Researcher: The target is a DUF3791 domain-containing protein from Bacteroidaceae, possibly just one domain of it, and the binder is a 94-residue minibinder.

Target sequence: MLSDILMWNKVGRVVTLIAKRLNISPERALDLFYSSETSLRLHNADDYLYMMGDLYIVDELVSELRASESHS

Starting binder: SLEKAIEDVADAVRHYLDKDKAEKYVDLLRTSVETEDDLIDKVIYIAKESGMPKAAAQFEEIVRGEIGGVSLERIVANAVILLKGIKDYEDANN

Predicted structure:
Amino acid sequence: MLSDILMWNKVGRVVTLIAKRLNISPERALDLFYSSETSLRLHNADDYLYMMGDLYIVDELVSELRASESHS
Amino acid sequence: SLEKAIEDVADAVRHYLDKDKAEKYVDLLRTSVETEDDLIDKVIYIAKESGMPKAAAQFEEIVRGEIGGVSLERIVANAVILLKGIKDYEDANN
């Protein structure tokens, strides 16, 4: 489990990368992230995701978005 | 650039904060920020005026506490997180 400061820093780095990857504003990247299952997993102490690198988390979000755009 | 960072933070202020408060803070950001340190100071000011001095202190530690400093993009992202936190606080107390 990350401390509040470490988690804030982690989310800041991840949001920066999301904004760059998707070419969107930081507030849109933050809203997109916080509406995602990936963000719930990141903040879940029983999940492993908080241990993973920033790009891993960004990749998880992108995969989630692609899956949610498909009705299959 | 600092000009883009100011506009990104101003956009987040408009997105998250009440319209009446947002206009004055956007004006403050556009008229009073000449340096990266000014940007940080104004975000801290907004958080304190919004009743979140602990969050302001945490934001400052994040953007000023790292050896070698952090990029403007990181300052903006962490400011956006703080501004969303202000919205969530106000929503919970409404």

Where do they meet?

Modeller: At a helical site including the target's W8, G12, P26 and L30, along with its charged R13, E27 and D31. The binder faces it with helices 1, 4 and 5. All structures and outcomes here are computed, not measured.

Researcher: What does the binder mutation R74V do?

Modeller: Predicted affinity decreases. In helix 5, arginine lies against the target's R13 despite their like charges, whereas valine only grazes target T16. Lost packing may outweigh both the relief from repulsion and a new salt bridge between binder E73 and target K20.

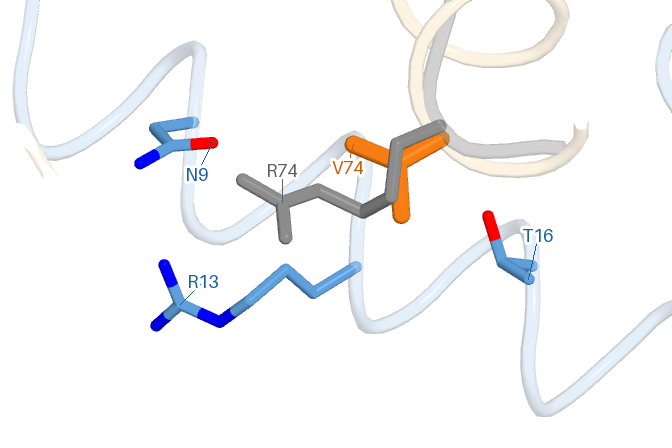
R74V near target N9, R13 and T16, with the old side chain gray, the new one orange and target residues blue. Throughout, dashed lines are the polar contacts of just the one model drawn; the text follows the consensus of the predictions, so the two can differ.

Researcher: And L82Q, in the same helix?

Modeller: The calculation strongly disfavors it. Leucine rests against the target's W8, and with glutamine no reliable binding arrangement emerges. That aromatic ring probably needs a nonpolar neighbor here.

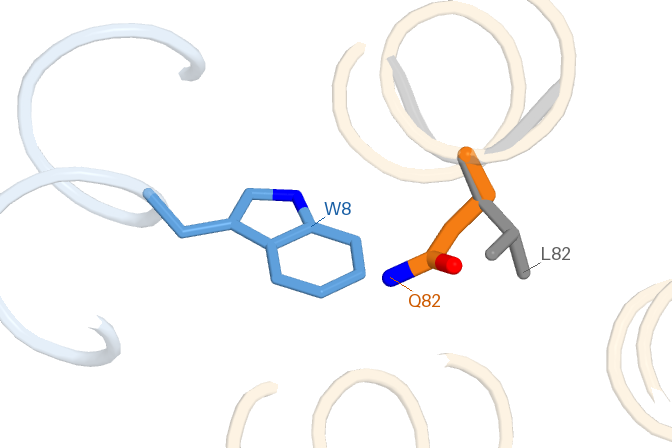
L82Q laid onto the earlier design's pose, with target W8.

Researcher: What about D11S, in helix 1?

Modeller: Predicted affinity increases, making this candidate the running best. Aspartate puts a negative charge beside the target's E27, while serine hydrogen-bonds to it, likely turning repulsion into attraction. Binder A12 also gains contact with that glutamate, and binder E73 with target T16 and K20.

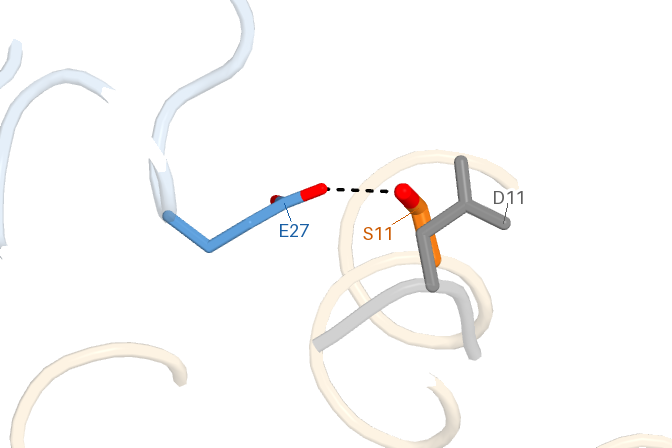
D11S beside target E27.

Researcher: With that serine kept, how does Q58T fare?

Modeller: Predicted affinity is about the same, so glutamine stays. Either side chain reaches the target's W8 from helix 4, which may explain the tolerance.

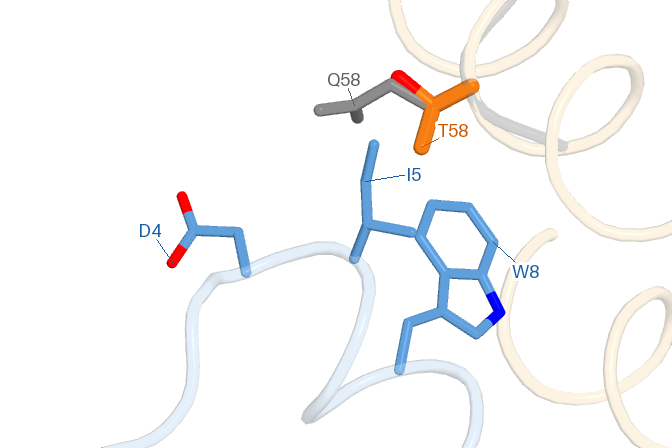
Q58T with target D4, I5 and W8.

Researcher: What happens with V76L, in helix 5?

Modeller: It is disfavored by the calculation. Leucine sits against the target's P26, which valine only brushes, but binder D8 loses that proline and binder R74 loses target R13. The added bulk seems to cost contacts elsewhere.

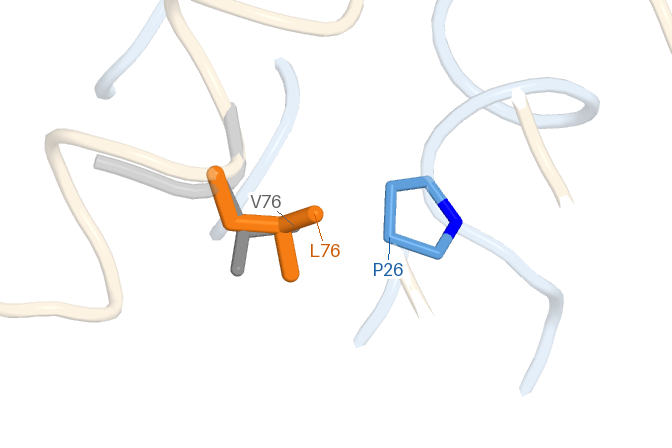
V76L beside target P26.

Researcher: And D8F, in helix 1?

Modeller: Predicted affinity decreases sharply. Both side chains touch the target's P26, though binder A12 loses target E27. The large ring may displace the helix, but the contacts alone hardly explain so large a drop.

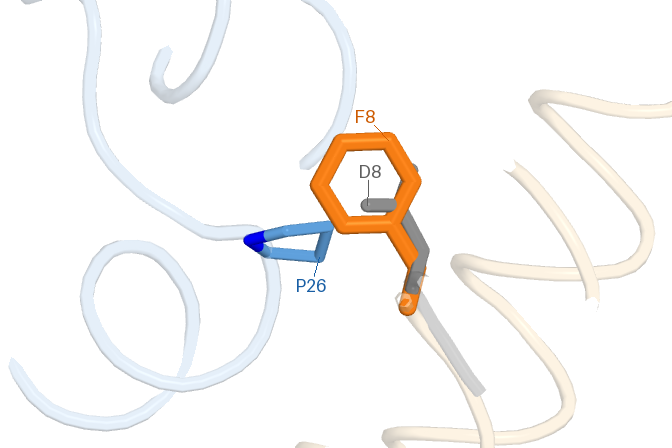
D8F beside target P26.

Researcher: How does G85K compare?

Modeller: The calculation favors it, and it joins D11S in the running best. Glycine in helix 5 makes no lasting target contact, whereas lysine reaches the target's W8. Its long hydrocarbon stem can cover an aromatic ring, and replacing glycine may also steady the helix.

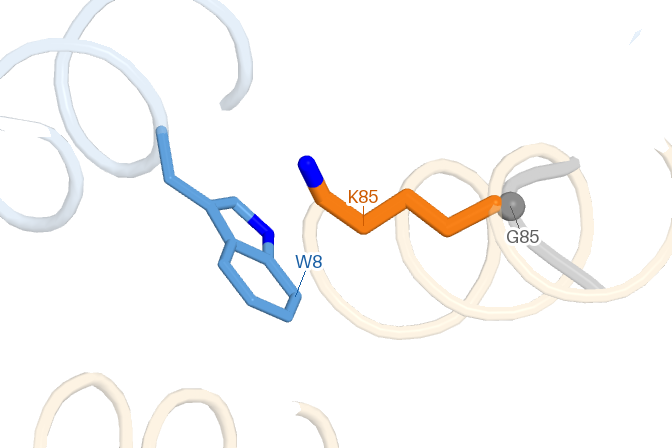
G85K with target W8.

Researcher: What does I75L do?

Modeller: It leaves predicted affinity essentially unchanged, and the running best stands. Neither side chain at this helix 5 position steadily touches the target. Binder D8 loses target P26 without evident cost.

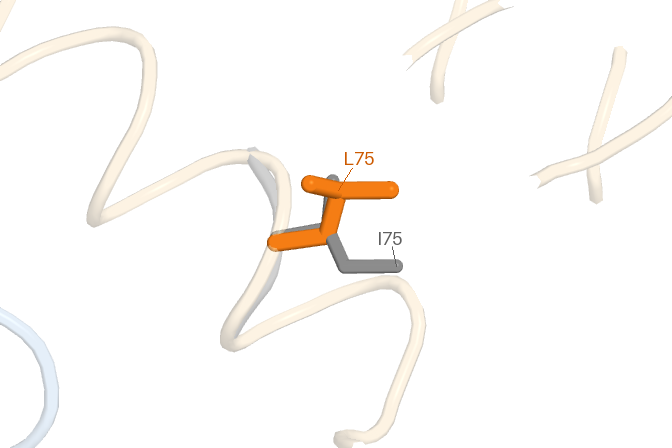
I75L, with no target residue close enough to draw.

Researcher: What about A12N and A77H together?

Modeller: The pair is heavily disfavored by the calculation. Binder A12 normally meets target E27, and binder A77 meets target G12, but this candidate cannot be placed with confidence. Glycine lets a helix approach closely, so histidine may not fit, although either mutation could be responsible.

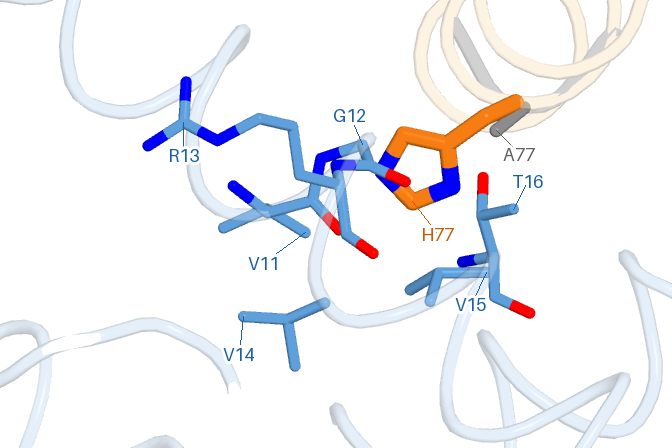
A77H laid onto the earlier design's pose, with target V11 through T16.

Researcher: And E61D with A77L?

Modeller: There is a large decrease in predicted affinity. In helix 4, the shorter aspartate loses a glancing contact with target I5. Leucine in helix 5 meets target V15, T16 and P26 instead of G12, while binder A12 and R74 lose target E27 and R13, respectively. Leucine may wedge the surfaces apart, but its effect is not isolated.

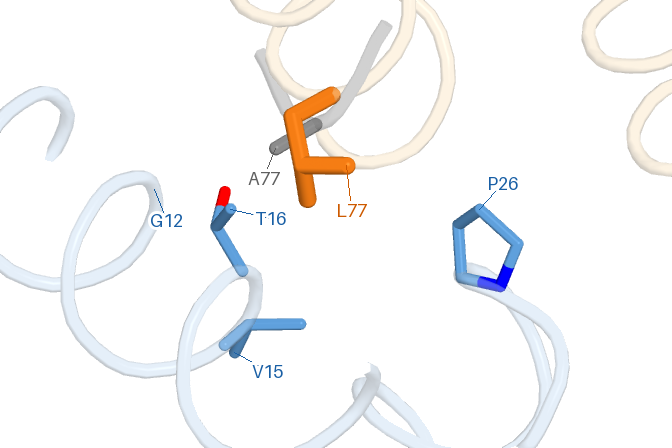
A77L among target G12, V15, T16 and P26.

Researcher: What follows from the charge reversal D18K?

Modeller: Predicted affinity holds level, and the mutation is not kept. This binder loop position has no stable contact with the target, whichever charge it carries.

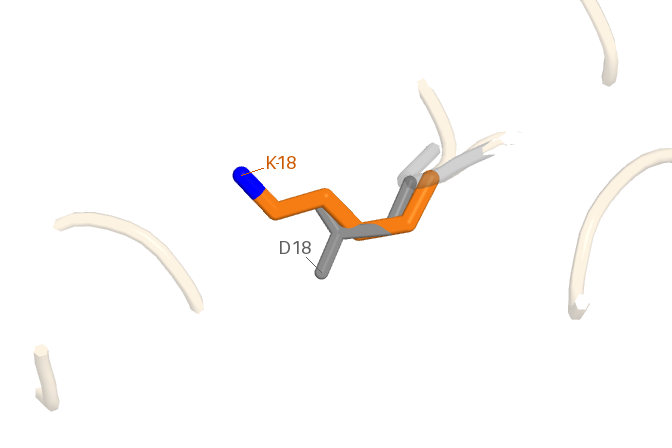
D18K, with no target residue near enough to show.

Researcher: How do R74V and I75L fare in combination?

Modeller: Predicted affinity increases, and both enter the running best. Arginine's hydrogen bond to target N9 goes, but valine keeps contact with target R13 without the like charge. Binder L75 still has no steady partner. Binder I67 now touches target I5, binder E73 gains a backbone hydrogen bond with target T16, and binder N78 hydrogen-bonds to target N9, while binder V76 loses target P26.

The calculation disfavors R74V in the starting design and is indifferent to I75L alone. Valine's effect therefore seems to depend on its surroundings, whether the neighboring leucine or the mutations already kept.

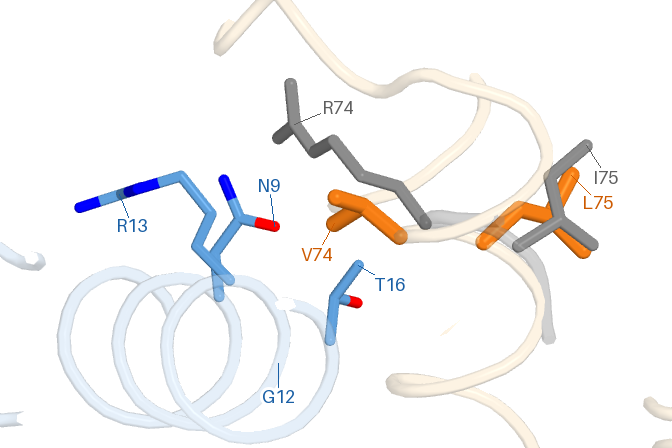
R74V and I75L with target N9, G12, R13 and T16.

Researcher: From there, what about A12L with A77Q?

Modeller: Predicted affinity decreases greatly. The alanines fit against target E27 and G12, and their replacements yield no dependable pose. Crowding is plausible, though the two effects cannot be separated.

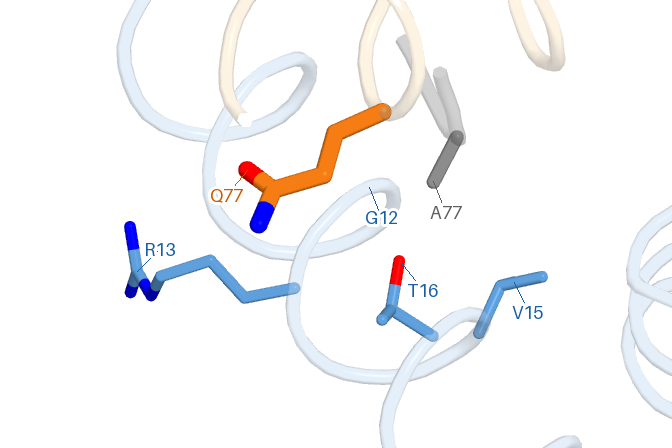
A77Q with target G12, R13, V15 and T16.

Researcher: And E73W, in helix 5?

Modeller: This candidate is strongly disfavored by the calculation. Tryptophan leans on target T16 but gives up the backbone hydrogen bond there and the salt bridge to target K20. Binder V74 also loses target R13. Aromatic bulk appears a poor substitute for those polar links.

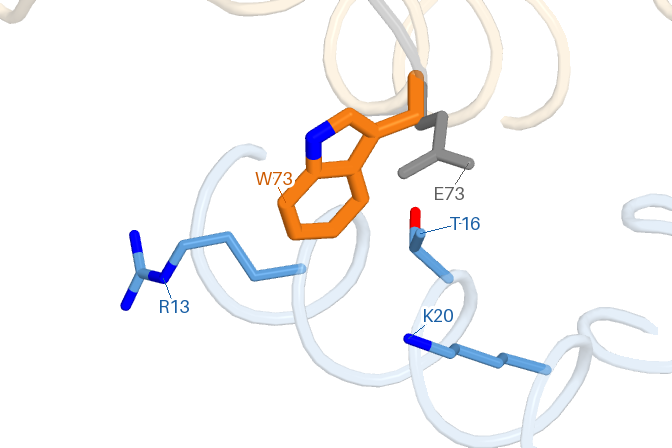
E73W with target R13, T16 and K20.

Researcher: What does S11R change?

Modeller: Predicted affinity hardly moves, so serine stays. Arginine replaces the hydrogen bond to target E27 with packing and a salt bridge. Losses elsewhere may cancel that gain: binder D8 and A12 leave target P26 and E27, and binder E73 loses its backbone bond with target T16.

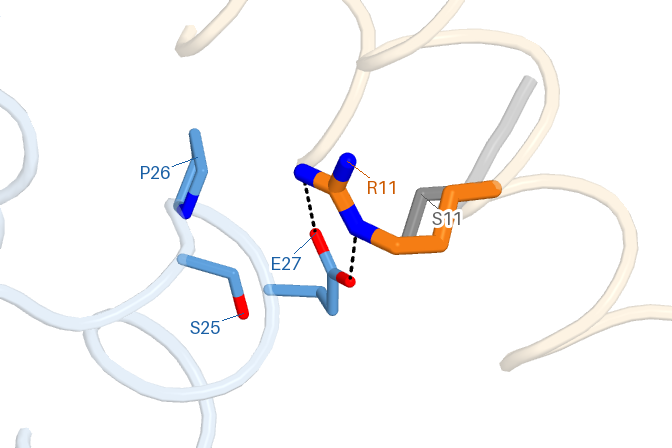
S11R with target S25, P26 and E27.

Researcher: How about N78S, in helix 5?

Modeller: The calculation shows no clear preference, and asparagine remains. Serine keeps the backbone hydrogen bond with target W8 but drops the packing there and the bond to target N9, suggesting these add little.

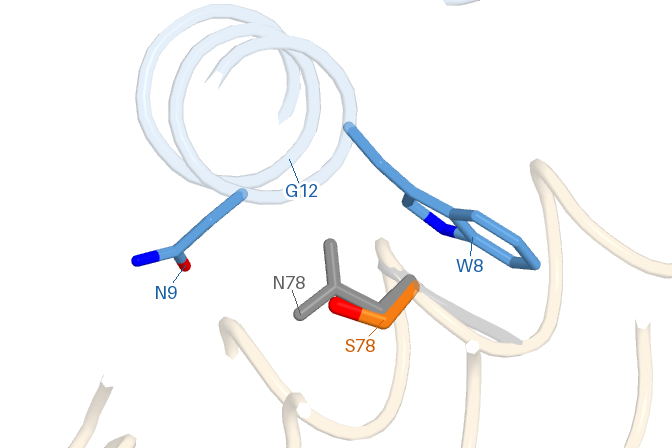
N78S with target W8, N9 and G12.

Researcher: And N78L?

Modeller: Predicted affinity is again similar, leaving the running best in place. Leucine retains that backbone bond and lies against target W8 and N9, without asparagine's bond to the latter. Binder V74 gains target T16 as binder I67 loses target I5. The position seems to accept varied chemistry.

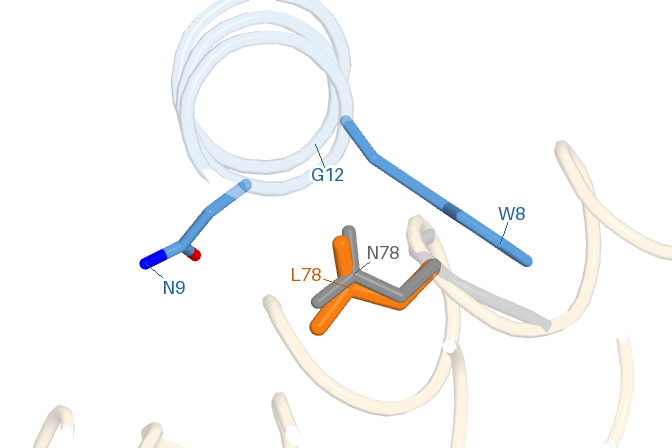
N78L with target W8, N9 and G12.

Researcher: Which candidate is best overall?

Modeller: The one carrying D11S, R74V, I75L and G85K. The calculation strongly favors it over the start, and its interface is predicted with confidence.

Its sequence: SLEKAIEDVASAVRHYLDKDKAEKYVDLLRTSVETEDDLIDKVIYIAKESGMPKAAAQFEEIVRGEIGGVSLEVLVANAVILLKKIKDYEDANN

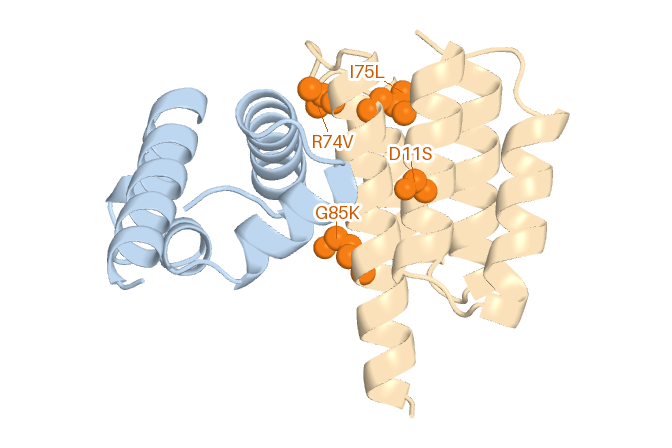
The final complex, target pale blue and binder pale orange, with side chains that differ from the start as orange spheres.

Researcher: What does this target want from a binder?

Modeller: The predictions favor nonpolar cover around the target's W8, supplied by binder F59, I62, I81 and L82, with K85 alongside. Binder V80, I81 and K84 extend the packing to target L30. Among the polar contacts, binder H15 and Y16 hydrogen-bond to target D31, and binder E73 pairs with target K20. Opposite target E27, serine or arginine at binder position 11 is preferred to aspartate. Valine at binder position 74 is favored only in the combination described, while positions 18, 58 and 78 tolerate the replacements tried.

The predictions also favor keeping the binder's small A12 and A77, although that evidence comes from paired mutations. They argue against glutamine at binder position 82, extra bulk at 76, and large aromatic rings at 8 or 73.